Reading a nanobody interface with an Hpt domain

The target is an Hpt domain-containing protein from Alphaproteobacteria: METKAKLRITIDKDLEDIVPGYLENREKDVILLPQAIRENNFDSLKMIGHRMKGSGAGYGFQQISDIGNSIEQAAAIQDLATIRDCLDQLIDYLGKIEVVYE

The starting binder is a nanobody (VHH): QVQLQESGGGLVQPGGSLRLSCAASGDTSRITTMGWYRQAPGHQRELVAVKGQVSLTKYTESVKGRFTISRDNARKMVYLQMNSLKPEDTAVYYCNANKLEFGDGGYEDYNYWGQGTQVTVSS

This is the structural model for those sequences.
Amino acid sequence: METKAKLRITIDKDLEDIVPGYLENREKDVILLPQAIRENNFDSLKMIGHRMKGSGAGYGFQQISDIGNSIEQAAAIQDLATIRDCLDQLIDYLGKIEVVYE
Amino acid sequence: QVQLQESGGGLVQPGGSLRLSCAASGDTSRITTMGWYRQAPGHQRELVAVKGQVSLTKYTESVKGRFTISRDNARKMVYLQMNSLKPEDTAVYYCNANKLEFGDGGYEDYNYWGQGTQVTVSS
């Protein structure tokens, strides 16, 4: 049995009421991205990437901002292969984070 | 390939409780959601509850407040705690996992299903 290593993210306790909803929206992005990829909907891909880029770091999720930036840039040049790699990174990241409030 | 194994079904009186468990094995990479569907005889299979990797949670209206889904990503498990059971909850309950894969024509969603576990709420 393989166990993925956890990635602990320490977040200001004042954000405790907000962060679960923020992460839920990123999980919805995981659902939306495959559909946008299948449809070659680069406008949607840019919009999803832009919102991830602009929001992740502010909540303590720098890797979400980095992935979002990569999606936005790849969508601008219609690089679906890079967008697929970014989606893999996002799925992996969300599956291994452990949020701790302090 | 993902294999799903359910357990925890059975016969219970109205008002009773059951806890369903489902274990995923095989290549569990890129499983995005896990959840429970149910099918009563003569009815279409319907969503009961779905859980994402972190916070995403959705319930069909008829089970809100009575059922609770939870997920353990490290153990590749999903659970359904069913309280205040009613005769209309009688059905075969199926574990579901959605996995993302790249195919020849691009990115594809694959839904994997368990064999189902019977839940019977006696009248």

Residues are numbered sequentially along each chain, without an antibody numbering scheme. The site is mostly helical. The binder's CDR2 lies against target P20, L23, E24 and E27 and reaches I91, L94 and G95. CDR1 meets target V30 and I91, while CDR3 covers target P34, R84 and L87.

All structures and changes in binding described here are computed, and none has been checked by measurement. Each design makes one substitution in the reference, meaning the best binder so far, which at first is the starting sequence.

1. Problem: Binder F102, in CDR3, rests against target R84. Indicate whether F102K is predicted to raise, lower or preserve binding. Solution: It lowers predicted binding, and the reference stays. The variant has no reliable placement on the target, so its contacts cannot be read. A likely reason is that an aromatic ring can lie along an arginine side chain, whereas lysine removes that surface and brings a like charge close.

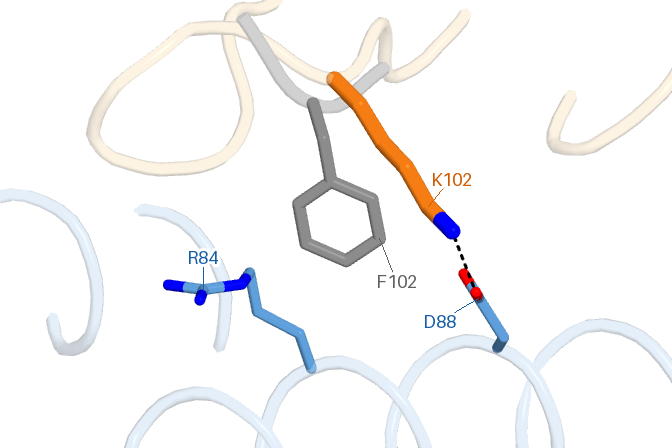
F102K is shown near target R84 and D88, with the old side chain in gray, the new one in orange and target residues in blue. Here and below, any dashes link polar atoms that lie close in one sampled model; a bond that most other predictions lack is treated as absent in the text.

2. Problem: Binder S55, in CDR2, touches target P20 and E24, and hydrogen bonds to the P20 backbone and, through its own backbone, to E27. Would S55R be preferred over the reference for engaging the target? Solution: No, the reference is predicted to bind better and is kept. No convincing complex emerges for the variant. Although the nearby glutamates might seem to invite arginine, it is probably too long for a place where serine bonds at close range.

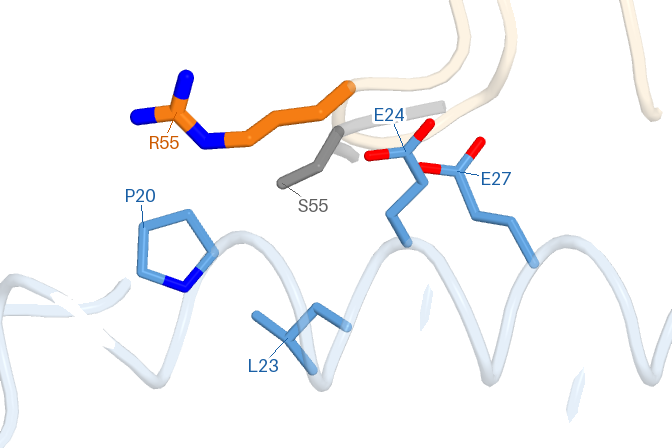
S55R is shown with target P20, L23, E24 and E27.

3. Problem: Binder Q53, in CDR2, lies against target L94 and G95 and hydrogen bonds to the I91 backbone, while its own backbone bonds to E27. Sort Q53L into one of three bins: stronger binder, weaker binder or no change. Solution: Essentially no predicted change, so Q53 stays. Leucine keeps the E27 bond and leans on I91, but loses the other contacts. Binder Y107 gains a hydrogen bond to the target R84 backbone, while binder T32 leaves target V30 and binder S55 loses its P20 bond and E24 contact. The gains and losses appear to cancel.

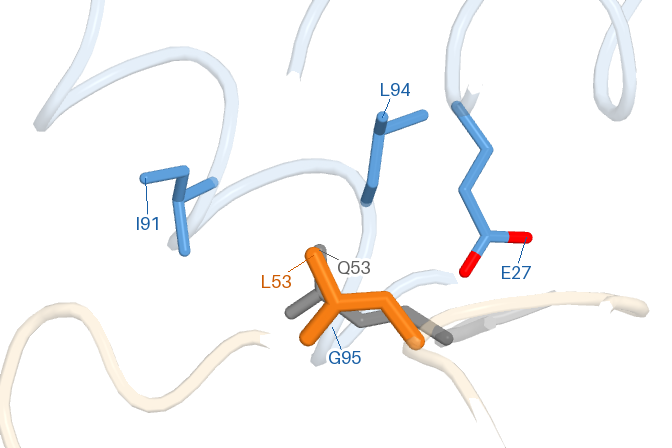
Q53L is shown with target E27, I91, L94 and G95.

4. Problem: Binder L56, in CDR2, sits against target E24 and E27, with a backbone hydrogen bond to E27. Evaluate the effect of L56N on affinity. Solution: Predicted affinity decreases, and leucine is retained. The variant's position on the target is uncertain. Glutamate has a nonpolar stretch before its charged tip, and leucine may cover that stretch better than a polar side chain of similar size can.

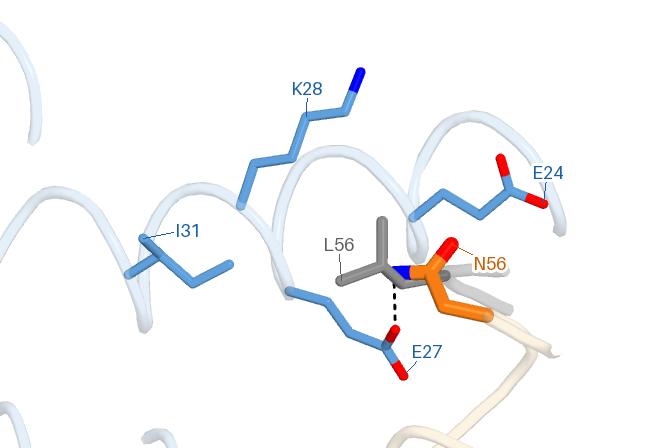
L56N is shown with target E24, E27, K28 and I31.

5. Problem: Binder F102 still lies on target R84. Which direction does binding move with F102Y? Solution: Nowhere; predicted binding stays about flat, and F102 remains. Tyrosine keeps the R84 contact and adds a hydrogen bond to target D88, while binder Y107 gains one to the R84 backbone. Taken with the lysine result, this suggests that the ring is what matters. An added hydrogen bond may bring little when it merely replaces one to water.

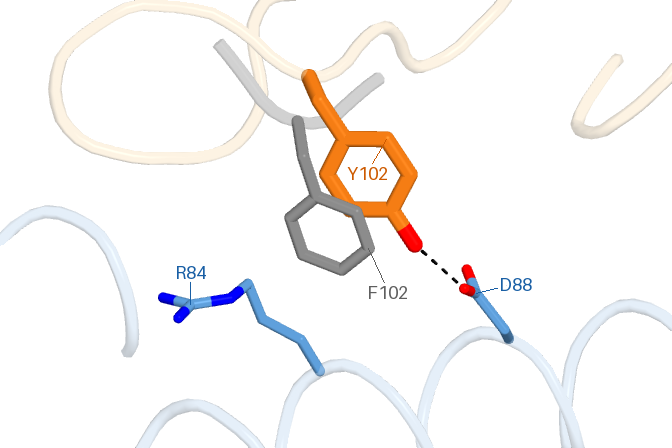
F102Y is shown with target R84 and D88.

6. Problem: Binder T32, in CDR1, touches target V30 and I91. What consequence does T32V have for binding? Solution: Binding is predicted to weaken, so the reference stands. The variant finds no dependable binding position. The contacts do not explain this, since valine has nearly the shape of threonine and should suit these nonpolar neighbours. The hydroxyl may help hold the binder's own loop in shape.

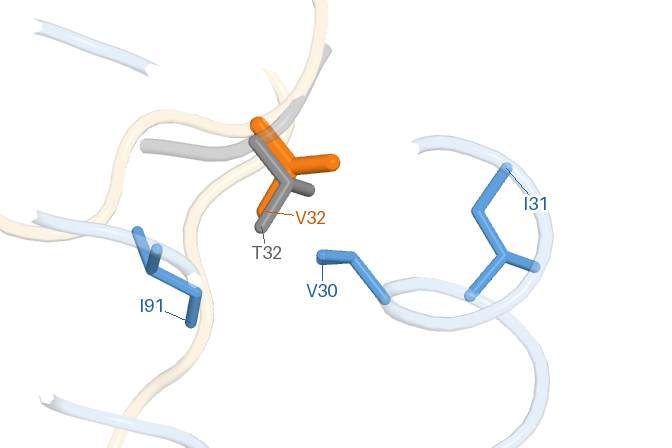
T32V is shown with target V30, I31 and I91.

7. Problem: Binder D109, in CDR3, has no lasting contact with the target. Indicate whether D109P raises, lowers or preserves binding. Solution: It raises predicted binding, and this design becomes the reference. Proline only grazes target R38, but its neighbour, binder E108, now lies against R38 and forms a salt bridge with it. Proline restricts the backbone, so the benefit plausibly comes from setting the loop in a shape that presents E108 to the arginine.

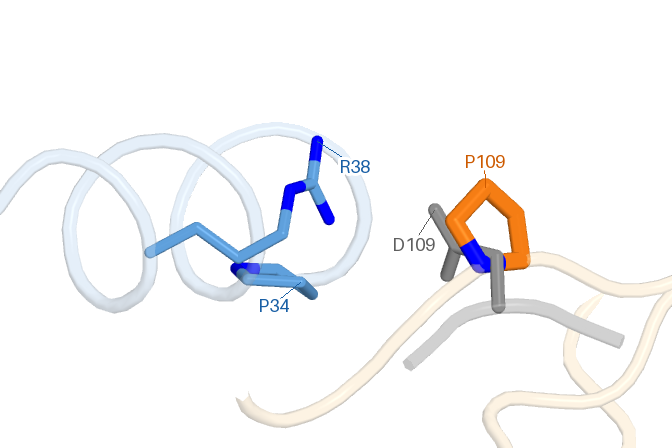
D109P is shown with target P34 and R38.

8. Problem: Binder S29, in CDR1, makes no consistent contact with the target. Would S29F be preferred over the reference? Solution: Yes, it is predicted to bind better, and S29F joins D109P in the reference. The ring settles against target D88 and D92, and binder R30 gains a salt bridge to D88, although the bridge from binder E108 to target R38 is lost. Phenylalanine probably covers helix surface that serine cannot reach, and may also help position R30.

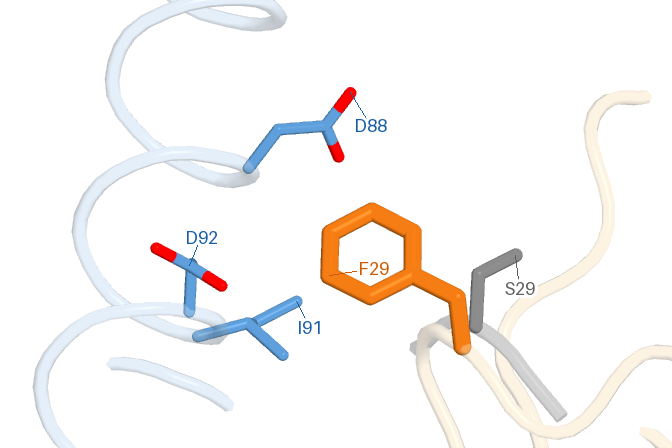
S29F is shown with target D88, I91 and D92.

9. Problem: Binder L56 continues to touch target E24 and E27 and to bond to E27 through its backbone. Sort L56K as a stronger binder, a weaker binder or no change. Solution: A much weaker binder by prediction, so it is set aside. No trustworthy arrangement of the two proteins is found. As with asparagine, the loss of leucine's compact nonpolar surface may be responsible, and opposite charges nearby evidently do not compensate. Target K28 is also in the vicinity and could repel a lysine.

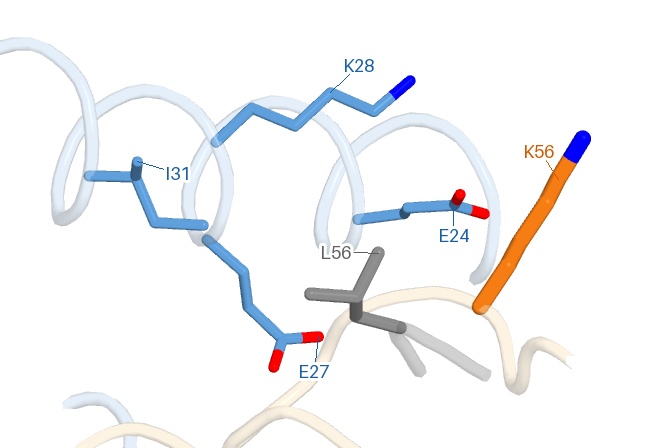
L56K is laid onto the earlier design's pose, with target E24, E27, K28 and I31.

10. Problem: Binder G52, in CDR2, only brushes target E27. Evaluate the effect of G52N on affinity. Solution: Predicted affinity decreases sharply, and glycine stays. The variant cannot be placed on the target with any certainty. Position 52 directly precedes binder residues 53 to 56, whose backbone bonds to E27, so a side chain here may crowd that arrangement or disfavor a loop shape that glycine allows.

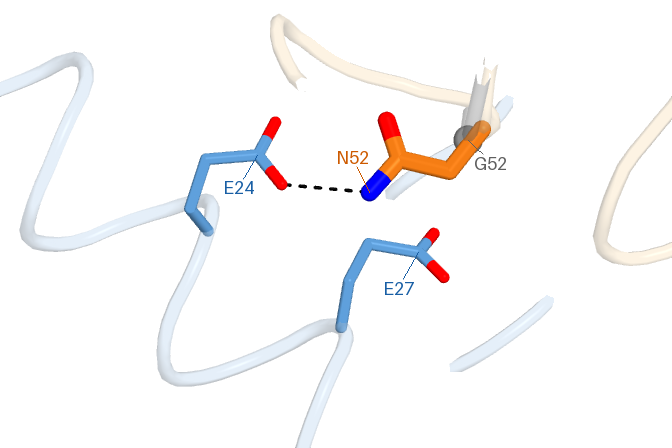
G52N is shown with target E24 and E27.

11. Problem: In the reference carrying S29F and D109P, binder Q53 touches target L94, bonds to the I91 backbone and uses its own backbone to bond to E27. Which direction does binding move with Q53L here? Solution: Upward, in the prediction, and Q53L enters the reference. Leucine keeps the E27 bond and now nestles against I91, L94 and G95. Binder S55 gains contact with target L23 and the E108 salt bridge to target R38 returns, while binder V54 leaves target L94. The same substitution was neutral in design 3, so the intervening changes may let leucine seat more fully on this nonpolar patch.

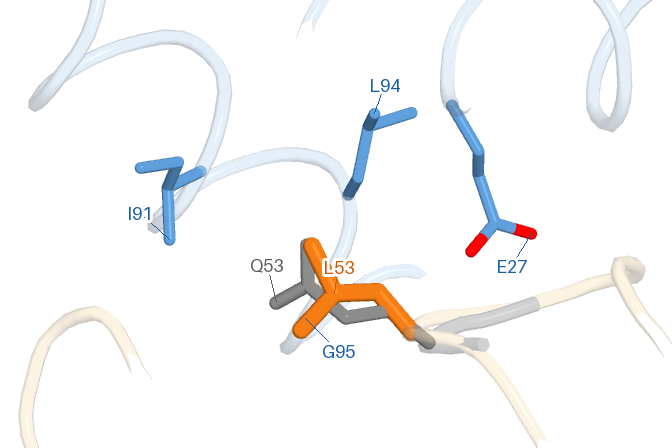
Q53L is shown with target E27, I91, L94 and G95.

12. Problem: Binder G106, in CDR3, has no persistent target contact. What consequence does G106L have for binding? Solution: Predicted binding becomes stronger, and G106L is carried forward. Leucine lies along target R38. Binder Y107 gains contact with target P34 and I37, and binder F29 with target I91. In exchange, Y107 loses a hydrogen bond to target D88, binder L56 no longer leans on target E27, and binder E108 stops pressing against R38 but keeps its salt bridge. Leucine probably covers the arginine's hydrocarbon stem and helps CDR3 settle.

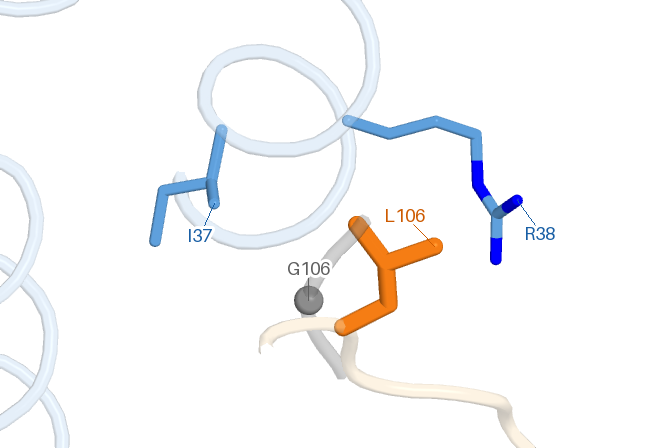
G106L is shown with target I37 and R38.

13. Problem: Binder L56 now touches target E24 and retains its backbone bond to E27. Indicate whether L56W raises, lowers or preserves binding. Solution: It lowers predicted binding, leaving the reference unchanged. Tryptophan keeps both interactions, but binder L53 loses target G95, and binder S55 loses target L23 and E24. The large ring seems to push its neighbours out of place. Together with asparagine and lysine, it suggests that this position needs both nonpolar character and moderate size.

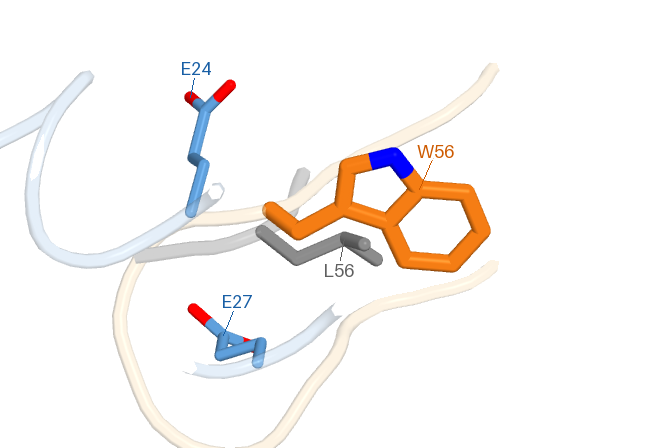
L56W is shown with target E24 and E27.

14. Problem: Binder L106 rests on target R38. Would L106T be preferred over the reference? Solution: No, the reference has the better predicted binding and is retained. Threonine still touches R38 and nothing else changes, so the contacts alone do not account for the difference. A shorter, more polar side chain presumably covers less of the arginine, which would also fit leucine's advantage over glycine.

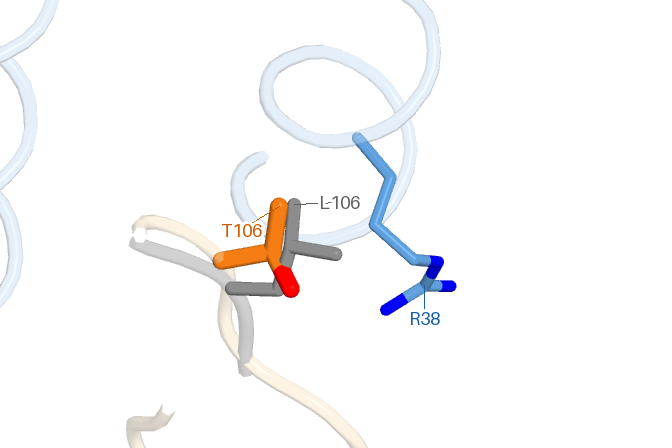
L106T is shown with target R38.

15. Problem: Binder F29 lies across target D88, I91 and D92. Sort F29K as a stronger binder, a weaker binder or no change. Solution: A far weaker predicted binder, so F29 stays. Lysine makes no lasting target contact, despite the aspartates. Binder R30 loses its salt bridge to D88, and binder Y107 loses target I37 and its bond to the R84 backbone. Y107 regains a bond to D88 and binder L56 touches target E27 again, but these do not compensate. Like serine, lysine lacks the broad ring that appears to anchor this part of CDR1.

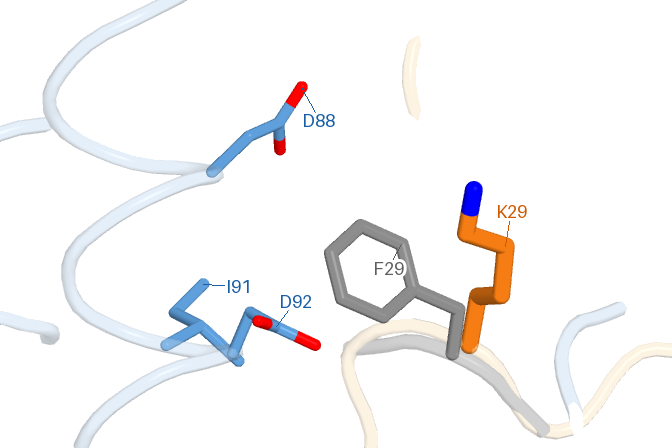
F29K is shown with target D88, I91 and D92.

16. Problem: Binder G52 has only glancing contact with target E27. Evaluate the effect of G52R on affinity. Solution: Predicted affinity falls steeply, and the reference is kept. Arginine does lie against E27, but forms no salt bridge. Binder S55 loses both its contact and its hydrogen bond with target P20, and binder F29 loses target I91. Since asparagine also fares badly, the likely cause is that CDR2 cannot accommodate a side chain here without shifting.

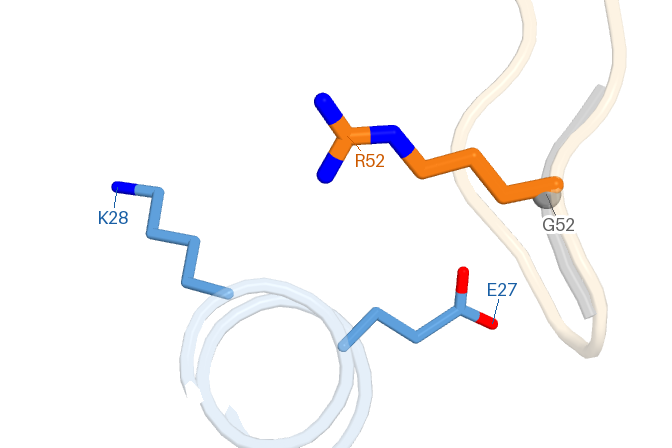
G52R is shown with target E27 and K28.

The best design overall is design 12, which carries S29F, Q53L, G106L and D109P and is predicted to bind far better than the start, with a confidently modelled interface: QVQLQESGGGLVQPGGSLRLSCAASGDTFRITTMGWYRQAPGHQRELVAVKGLVSLTKYTESVKGRFTISRDNARKMVYLQMNSLKPEDTAVYYCNANKLEFGDGLYEPYNYWGQGTQVTVSS

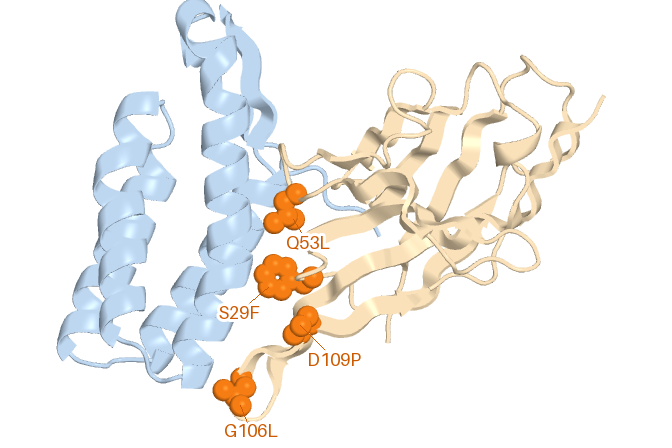
The whole final complex is shown with the target in pale blue, the binder in pale orange and the side chains that differ from the start as orange spheres.

The predictions favor a binder that presents its CDR2 backbone, at positions 53 to 56, to target E27. Around that anchor they favor glycine at 52, a small serine at 55 bonding to target P20, and leucine at 56. Leucine at 53 suits target I91, L94 and G95 once S29F and D109P are present. In CDR1, they favor phenylalanine at 29 across target D88, I91 and D92, with binder R30 pairing with D88 and threonine kept at 32.

In CDR3, the predictions favor an aromatic ring at 102 against target R84, leucine at 106 along target R38, and proline at 109 beside the E108 salt bridge to R38. Binder Y107, never substituted, spans target P34, I37, R84 and L87. What to avoid is extra bulk at binder positions 52, 55 and 56, polar replacements for the leucines at 56 and 106, and positive charges added simply because acidic residues are near. Every lysine or arginine introduced lowers predicted binding, whereas the gains come from well-fitted nonpolar side chains and, probably, a better-shaped CDR3.